# Editing a minibinder against an Amycolatopsis SecDF P1 head subdomain protein

The starting design is a 73-residue minibinder that rests its strands, a loop and a helix against a SecDF P1 head subdomain domain-containing protein from Amycolatopsis.

Target sequence: MRWLALVVAVLLAACSTEVPGTPAPKPALAAASPLELRFVVEAEGNVLKDKAGVSYRVGPVVLVLAEFTKASVGYAPASGHHVRLELPDDEAAKFARFTMENVGKQVAMVVAGKIAFAPVIERPVSGGVIQLDGEFTAVQAQEIVDAIKGGS

Starting binder: MEIYGLKEDGFYFVKVRFPRRGRRVIVLSMYNIREEEEFLEFAEYLAERYLEDDEELEVYIEEDGEVRRVRLR

Predicted structure:
């Protein structure tokens, strides 16, 4: 039995999986306007509006997401326009921990002083992709992306 | 009550609408749902939590511009 040789082969195979040419991470850009998270509260706080003019009372900023690998407008025929935000790994881990710790709470997602979306956190969010689904027109969704990316 | 599962990049992104209510409840669920069966299970959970007696439930899956209606058990 040459089971010692099999152990050596397995270790060599494991080492070879770390070949040079590690997939390049997506470039992360610092946001011109970051995504700020504030809890929706019943009393004591500032009033902010969403793109449709609906008012929410919000507490202080509890999380800032300041770097994105992608910010784009998306469309699906039945669900409509949304904003897709992709996070680099460190920001994604922060968001996952934040959502895990705050299940059951309503959080306002604020860009440039306006609420883009104010969902209830029903489960932790992993994977580093955030979709903002605020019943946007195409123009409203693009304004959010432009604010994040720093359009003219 | 309308529940949408938008399948993109191997994940389902969930959106909930309440067309008959004066109040909208939008649910954040970018939980790492990779299987249709897992999405349907979450849709059942959301319906149990939010569906009212006089509301109809509609559940949709969207993928690559195609929309199909699905039925919960």
């Amino acid at each position: 039995m040459r089971w010692l040789a099999l152990v050596v082969a397995v270790l060599l195979a494991a080492c070879s999986t770390e070949v040079p040419g590690t997939p390049a991470p997506k470039p992360a850009l610092a946001a011109a306007s970051p995504l700020e998270l504030r809890f929706v509260v019943e009393a004591e706080g500032n009033v902010l509006k969403d793109k449709a003019g609906v008012s929410y009372r919000v507490g202080p900023v509890v999380l800032v997401l300041a770097e994105f690998t992608k910010a784009s407008v998306g469309y699906a025929p039945a669900s409509g326009h949304h904003v897709r935000l992709e996070l680099p790994d460190d920001e994604a881990a922060k968001f996952a921990r934040f959502t895990m710790e705050n299940v059951g709470k309503q959080v306002a997602m604020v860009v440039a002083g306006k609420i883009a979306f104010a969902p209830v956190i029903e489960r932790p969010v992993s994977g580093g992709v955030i979709q903002l689904d605020g019943e946007f027109t195409a123009v409203q969704a693009q304004e959010i992306v432009d604010a994040i990316k720093g359009g003219s | 009550m309308e529940i949408y599962g938008l399948k993109e990049d191997g994940f389902y992104f969930v959106k909930v609408r309440f067309p008959r209510r004066g109040r909208r409840v939008i649910v954040l669920s970018m939980y790492n749902i990779r299987e249709e069966e897992e999405f349907l299970e979450f849709a059942e959970y959301l319906a149990e939590r939010y569906l009212e007696d006089d509301e109809e439930l509609e559940v949709y899956i969207e993928e690559d511009g195609e929309v199909r209606r699905v039925r919960l058990r």

The binder's strands face target A76, A78, S79, R84 and E135. Its loop pairs backbones with target V120 and sets L28 against target M109, P119 and V125, while its helix covers target E122 and R123. Residues numbered above 73 always belong to the target; the rest are the binder's unless stated otherwise.

All structures and binding changes here come from computation, with nothing measured at the bench. Each round edits the baseline, the best design so far.

## Round 1: Y4->R + D9->E

Y4, on the first strand, rests on target A78 and S79. D9, in the following loop, forms a salt bridge with R84 but lies near the like-charged E86.

Computed binding stays about level, and the starting design remains the baseline. R4 touches only S79, while E9 keeps both charged neighbours, so the longer acid probably changes little.

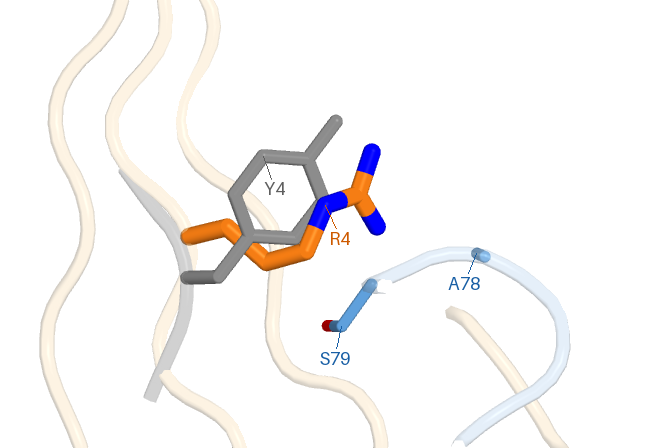
Y4->R beside target A78 and S79, with the old side chain gray, the new one orange and target residues blue. These views use one predicted model apiece and draw its polar contacts as dashes; the text follows the consensus of the predictions, so the two can differ.

## Round 2: I26->N + R49->K

Loop residue I26 shares a backbone hydrogen bond with target V120, and helix residue R49 forms a salt bridge with E122.

The pair is predicted to boost binding and enters the baseline. Both interactions survive. N26 also meets F117 and hydrogen-bonds to the D133 backbone, while K49 lies against E122. An amide may suit this spot because it can bond where isoleucine's side chain cannot, though neither edit is tested alone.

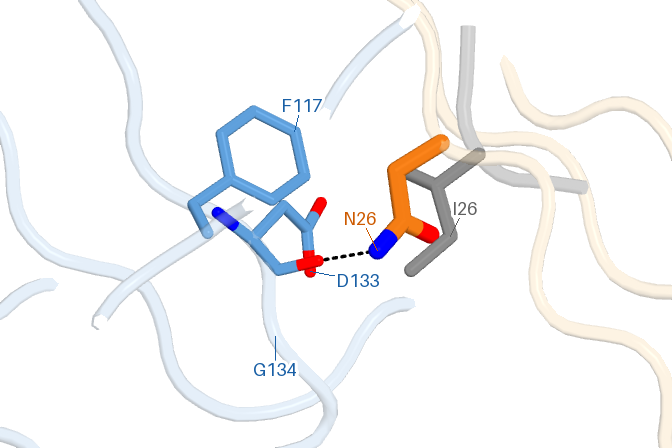
I26->N with target F117, D133 and G134.

## Round 3: E52->L

E52 sits in a binder loop and has no lasting contact with the target.

The edit leaves computed binding essentially unchanged and is dropped. Leucine finds no partner either, which likely explains why removing the charge matters so little.

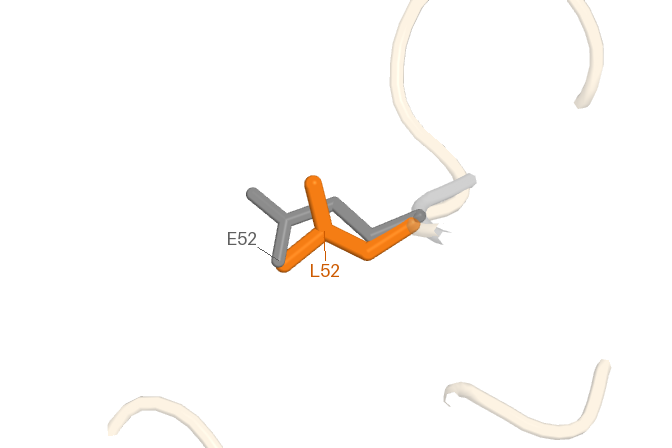
E52->L, with no target residue near enough to draw.

## Round 4: M30->G + N32->D

Both loop residues only graze the target, M30 at V125 and N32 at S126.

Computed binding goes up, and both edits are carried forward. D32 settles against V125 and hydrogen-bonds to the side chain and backbone of S126, while G30 makes only glancing contact. Nearby, L28 and S29 gain backbone hydrogen bonds to target V120 and Q131, respectively. Aspartate may anchor the loop while glycine lets it bend into place, but their contributions cannot be separated.

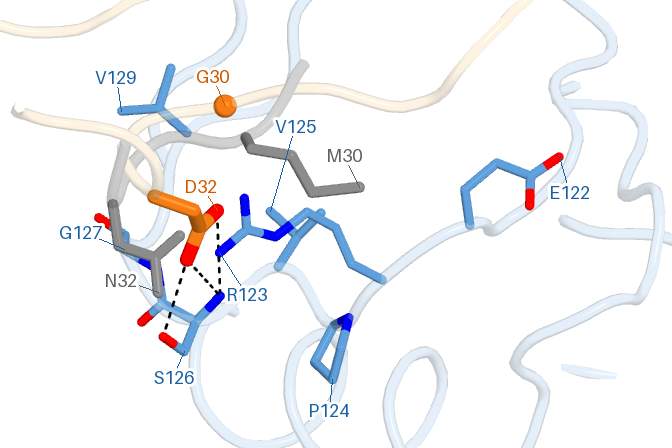
M30->G + N32->D with target E122 through G127 and V129.

## Round 5: L6->K + R17->K

L6 lies against target A76. On the second strand, R17 hydrogen-bonds to the backbones of A78 and S79 and forms a salt bridge with E135.

These edits are predicted to diminish binding, so the baseline stands. K6 scarcely reaches A76, and K17 retains only the A78 bond. Lysine probably cannot span the partners that arginine's broad guanidinium group reaches, although the loosened nonpolar contact could also contribute.

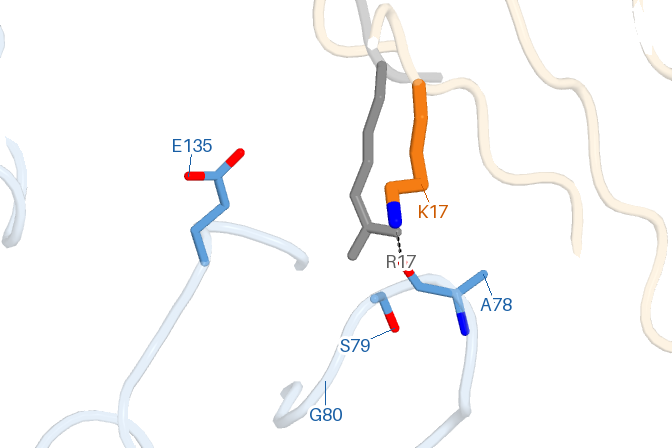
R17->K with target A78, S79, G80 and E135.

## Round 6: E62->D

From the third strand, E62 leans on target A76 and A78. It hydrogen-bonds to the A78 and S79 backbones and to the S79 side chain.

With aspartate, computed binding goes down, and the edit is discarded. D62 merely brushes A76, P77 and A78, and binder R17 also loses its backbone bonds to that region. Since the charge is unchanged, the likely problem is reach: the side chain is a methylene shorter.

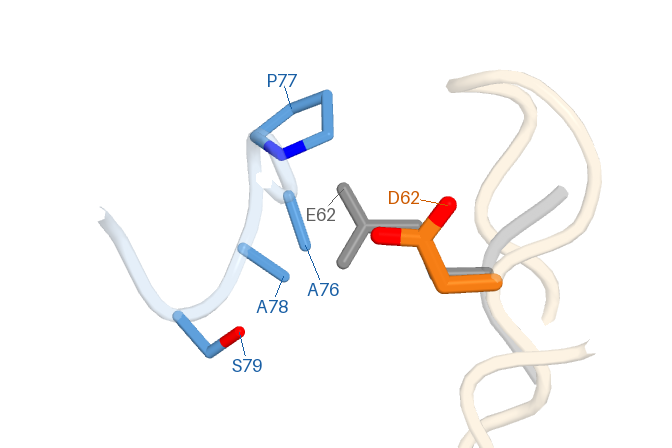
E62->D with target A76, P77, A78 and S79.

## Round 7: V27->L

V27, in the binder's interface loop, sits against target E122.

Predicted binding hardly moves, and valine stays. L27 skims several residues, including P119, V120 and E122, without settling on any, and D32 loses its bond to the S126 side chain. The extra bulk seems to find no pocket to fill.

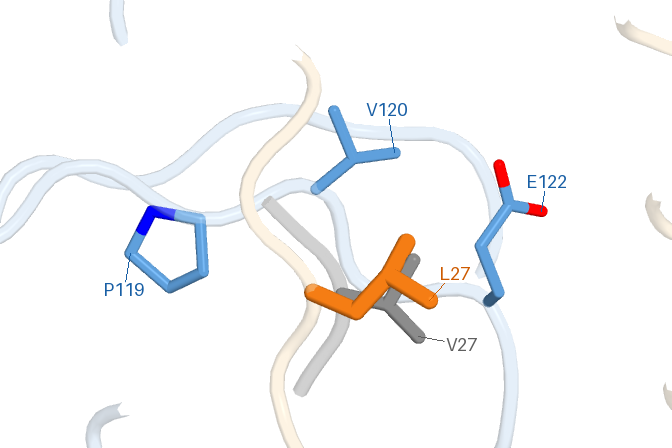
V27->L with target P119, V120 and E122.

## Round 8: F13->Q + V67->W

On the second strand, F13 lies across target R84, V129 and Q131. V67, on the fourth, just reaches A78.

Computed binding goes down, and neither edit is kept. W67 makes fuller contact with A78, but Q13 holds only Q131, and the backbone bond between S29 and Q131 disappears. Losing the broad phenyl surface may outweigh what tryptophan adds, though tryptophan itself could be a burden.

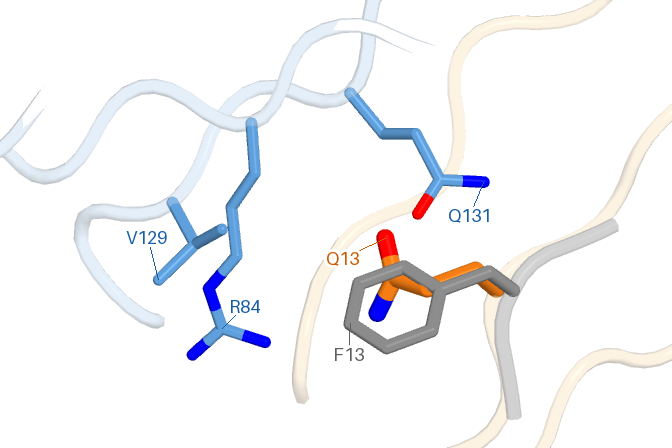
F13->Q with target R84, V129 and Q131.

## Round 9: L6->I + E38->S

L6 contacts target A76, while helix residue E38 forms a salt bridge with R123.

The combination is predicted to diminish binding and is set aside. I6 shifts to A78, and the short, neutral S38 has no stable partner. The bonds from R17 to the S79 backbone and from S29 to Q131 also go. The missing charge pair is a plausible cause, as is isoleucine's different branching.

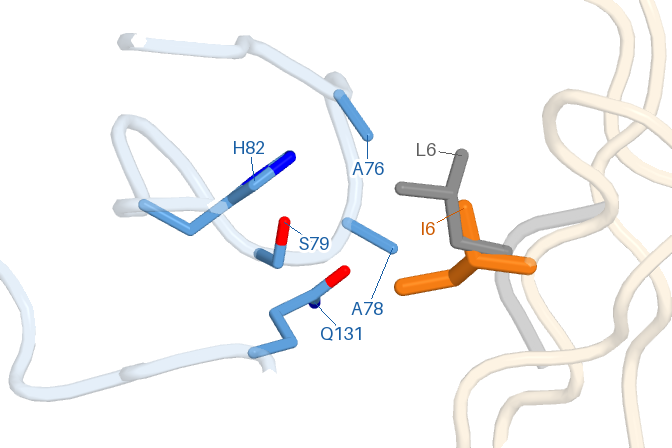
L6->I with target A76, A78, S79, H82 and Q131.

## Round 10: Y50->E

Helix residue Y50 presses against target E122 and hydrogen-bonds to it.

This edit sends computed binding down, so the baseline keeps tyrosine. E50 makes no sustained contact, and binder Y31 moves from G127 and V129 toward E122, R123 and V125. Target E122 probably favors a ring bearing a hydrogen-bond donor over another carboxylate, which would repel it.

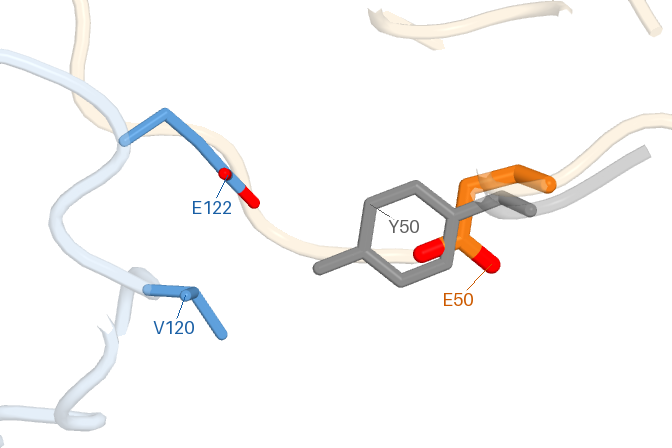
Y50->E with target V120 and E122.

## Round 11: L6->R + E8->R

Along the first strand, L6 touches target A76 and E8 forms a salt bridge with R84.

Together the arginines are predicted to diminish binding, and the baseline holds. R6 gains a hydrogen bond to H82 and a salt bridge with D133, but R8 puts positive charge beside R84, which also loses contact with binder F13. Turning attraction into repulsion may cost more than the new bonds return.

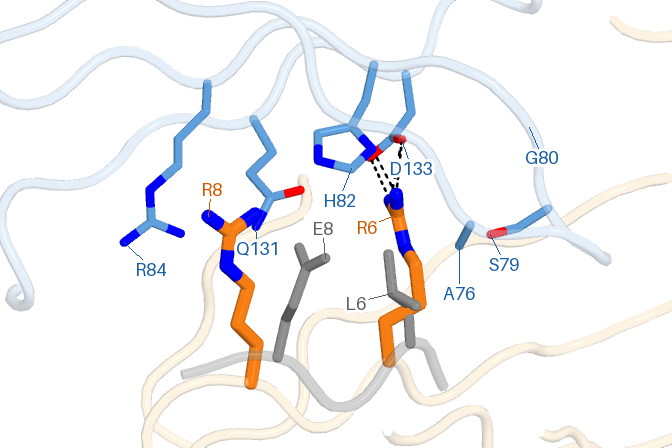
L6->R + E8->R with target residues including A76, H82, R84 and D133.

## Round 12: G22->P

G22 is a loop residue with no persistent target contact.

Computed binding goes up, and proline joins the baseline. P22 stays clear of the target too, while V27 loosens from E122 and L28 loses its backbone bond to V120. The contacts do not explain the gain. Proline restricts backbone motion, so it might hold the loop in a useful shape.

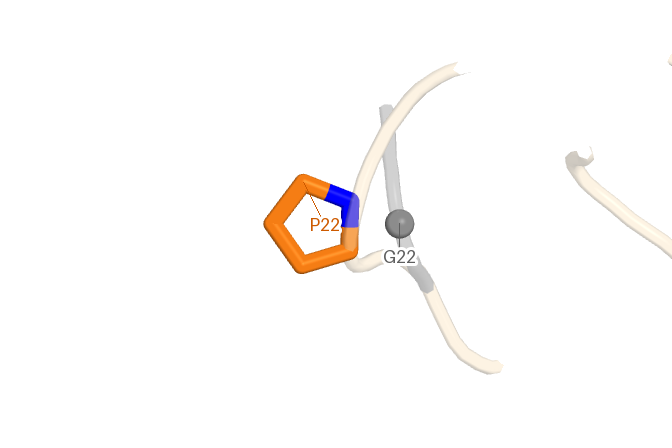
G22->P, with no target residue within drawing range.

## Round 13: D32->T + I33->L

D32 rests on target V125 and hydrogen-bonds to the S126 side chain and the S126 and G127 backbones. Its neighbour I33 lies against R123.

Computed binding goes down sharply, and the edits are dropped. L33 still meets R123 and T32 still meets V125, but the aspartate's hydrogen bonds vanish, as does the salt bridge from E38 to R123. Removing a carboxylate well suited to backbone NH groups is the likelier cause, though the pairing leaves that unproven.

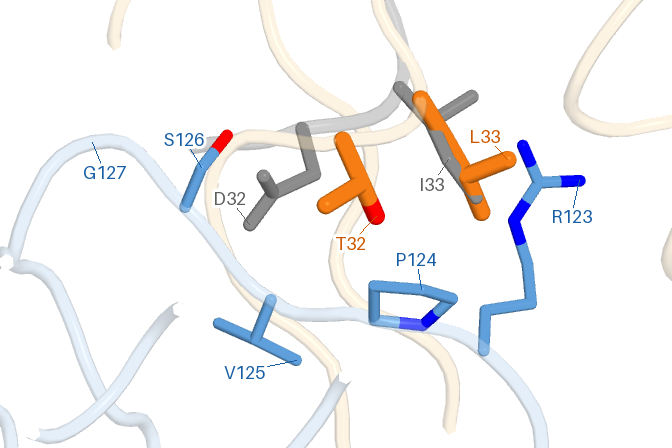
D32->T + I33->L with target R123 through G127.

## Round 14: V27->D + E62->I

In the current baseline, V27 only brushes target F117, P119, V120 and E122. E62 touches A76 and hydrogen-bonds to A78 and S79.

The pair is predicted to diminish binding greatly, leaving the baseline as it is. D27 makes the same faint contacts as valine. I62 rests on A76 and P77, but its side chain cannot hydrogen-bond, and R17 lets go of S79. The broken polar network probably matters, and an acid near E122 may add to the cost.

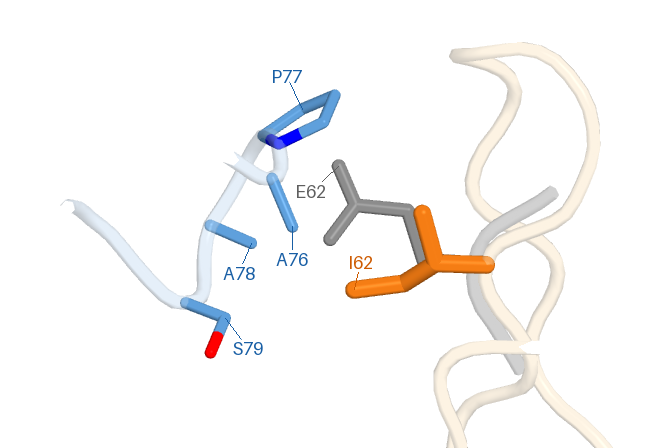
E62->I with target A76, P77, A78 and S79.

## Round 15: E8->R + Y50->D

E8 pairs with the positive charge of target R84, and Y50 lies against E122 and hydrogen-bonds to it.

Computed binding goes far down, and neither edit is retained. R8 now touches the like-charged R84, while the new aspartate has no steady hold on the target. Each edit offers a charged target residue its own charge, echoing rounds 10 and 11, so the penalties plausibly add up.

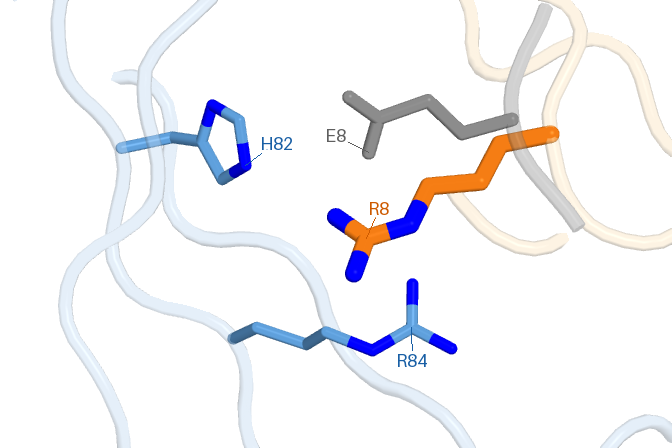
E8->R with target H82 and R84.

## Round 16: R24->L + E62->W

Loop residue R24 forms a salt bridge with the target's D50, and E62 bonds to A78 and S79.

These edits are predicted to diminish binding severely and are not adopted. L24 has no regular partner, W62 rests only on P77, and both K15 and R17 lose their bonds to the S79 backbone. As with the other replacements for E62, disrupted hydrogen bonding is a likely factor, here alongside a lost salt bridge.

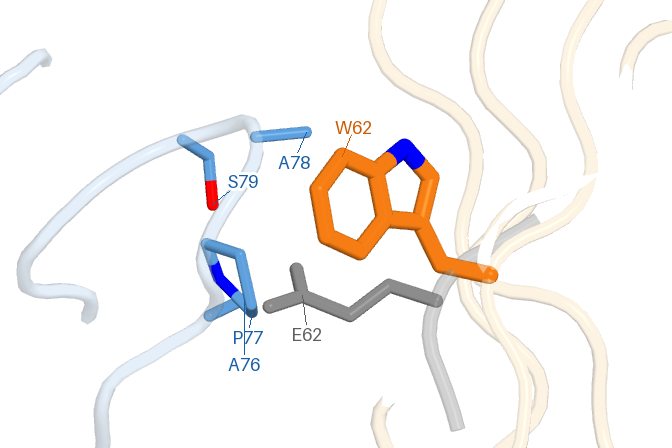
E62->W with target A76, P77, A78 and S79.

## The final design

The best design is the baseline from round 12, carrying I26->N + R49->K + M30->G + N32->D + G22->P. Its computed binding is far above that of the start, and its interface is predicted with confidence.

Final binder: MEIYGLKEDGFYFVKVRFPRRPRRVNVLSGYDIREEEEFLEFAEYLAEKYLEDDEELEVYIEEDGEVRRVRLR

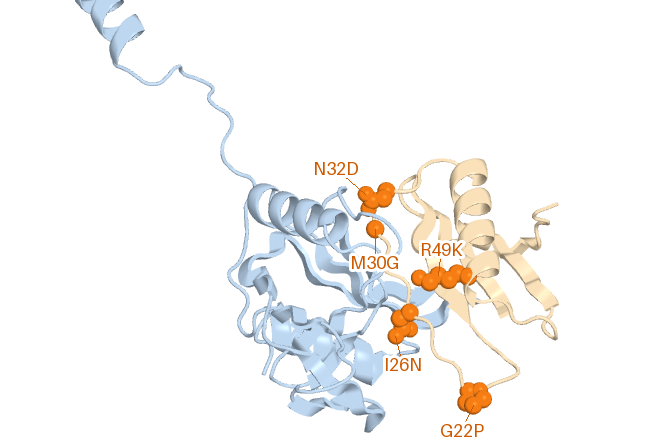
The whole final complex, with the target pale blue, the binder pale orange and side chains that differ from the start as orange spheres.

## What this target wants from a binder

The predictions favor carboxylates placed to accept hydrogen bonds from the target's backbone and serines: glutamate at binder position 62 for A78 and S79, supported by K15 and R17, and aspartate at 32 for S126 and G127. They also favor complementary charges, with E8 facing target R84, E38 facing R123, R24 facing target D50, and K49 joining Y45 and Y50 around E122. Much of this evidence comes from paired edits.

Nonpolar contact comes from L6 on target A76, F13 on R84 and Q131, and the unedited L28 among F95, M109, P119 and V125. The favored loop combines P22, N26 and G30 and pairs backbones with target V120 and Q131.

The predictions argue against shortening E62 or making it nonpolar, putting an acid at binder position 50, and combinations that place arginine at 8 or remove F13, R17 or D32. Leucine at 27 or 52 brings no expected gain in binding.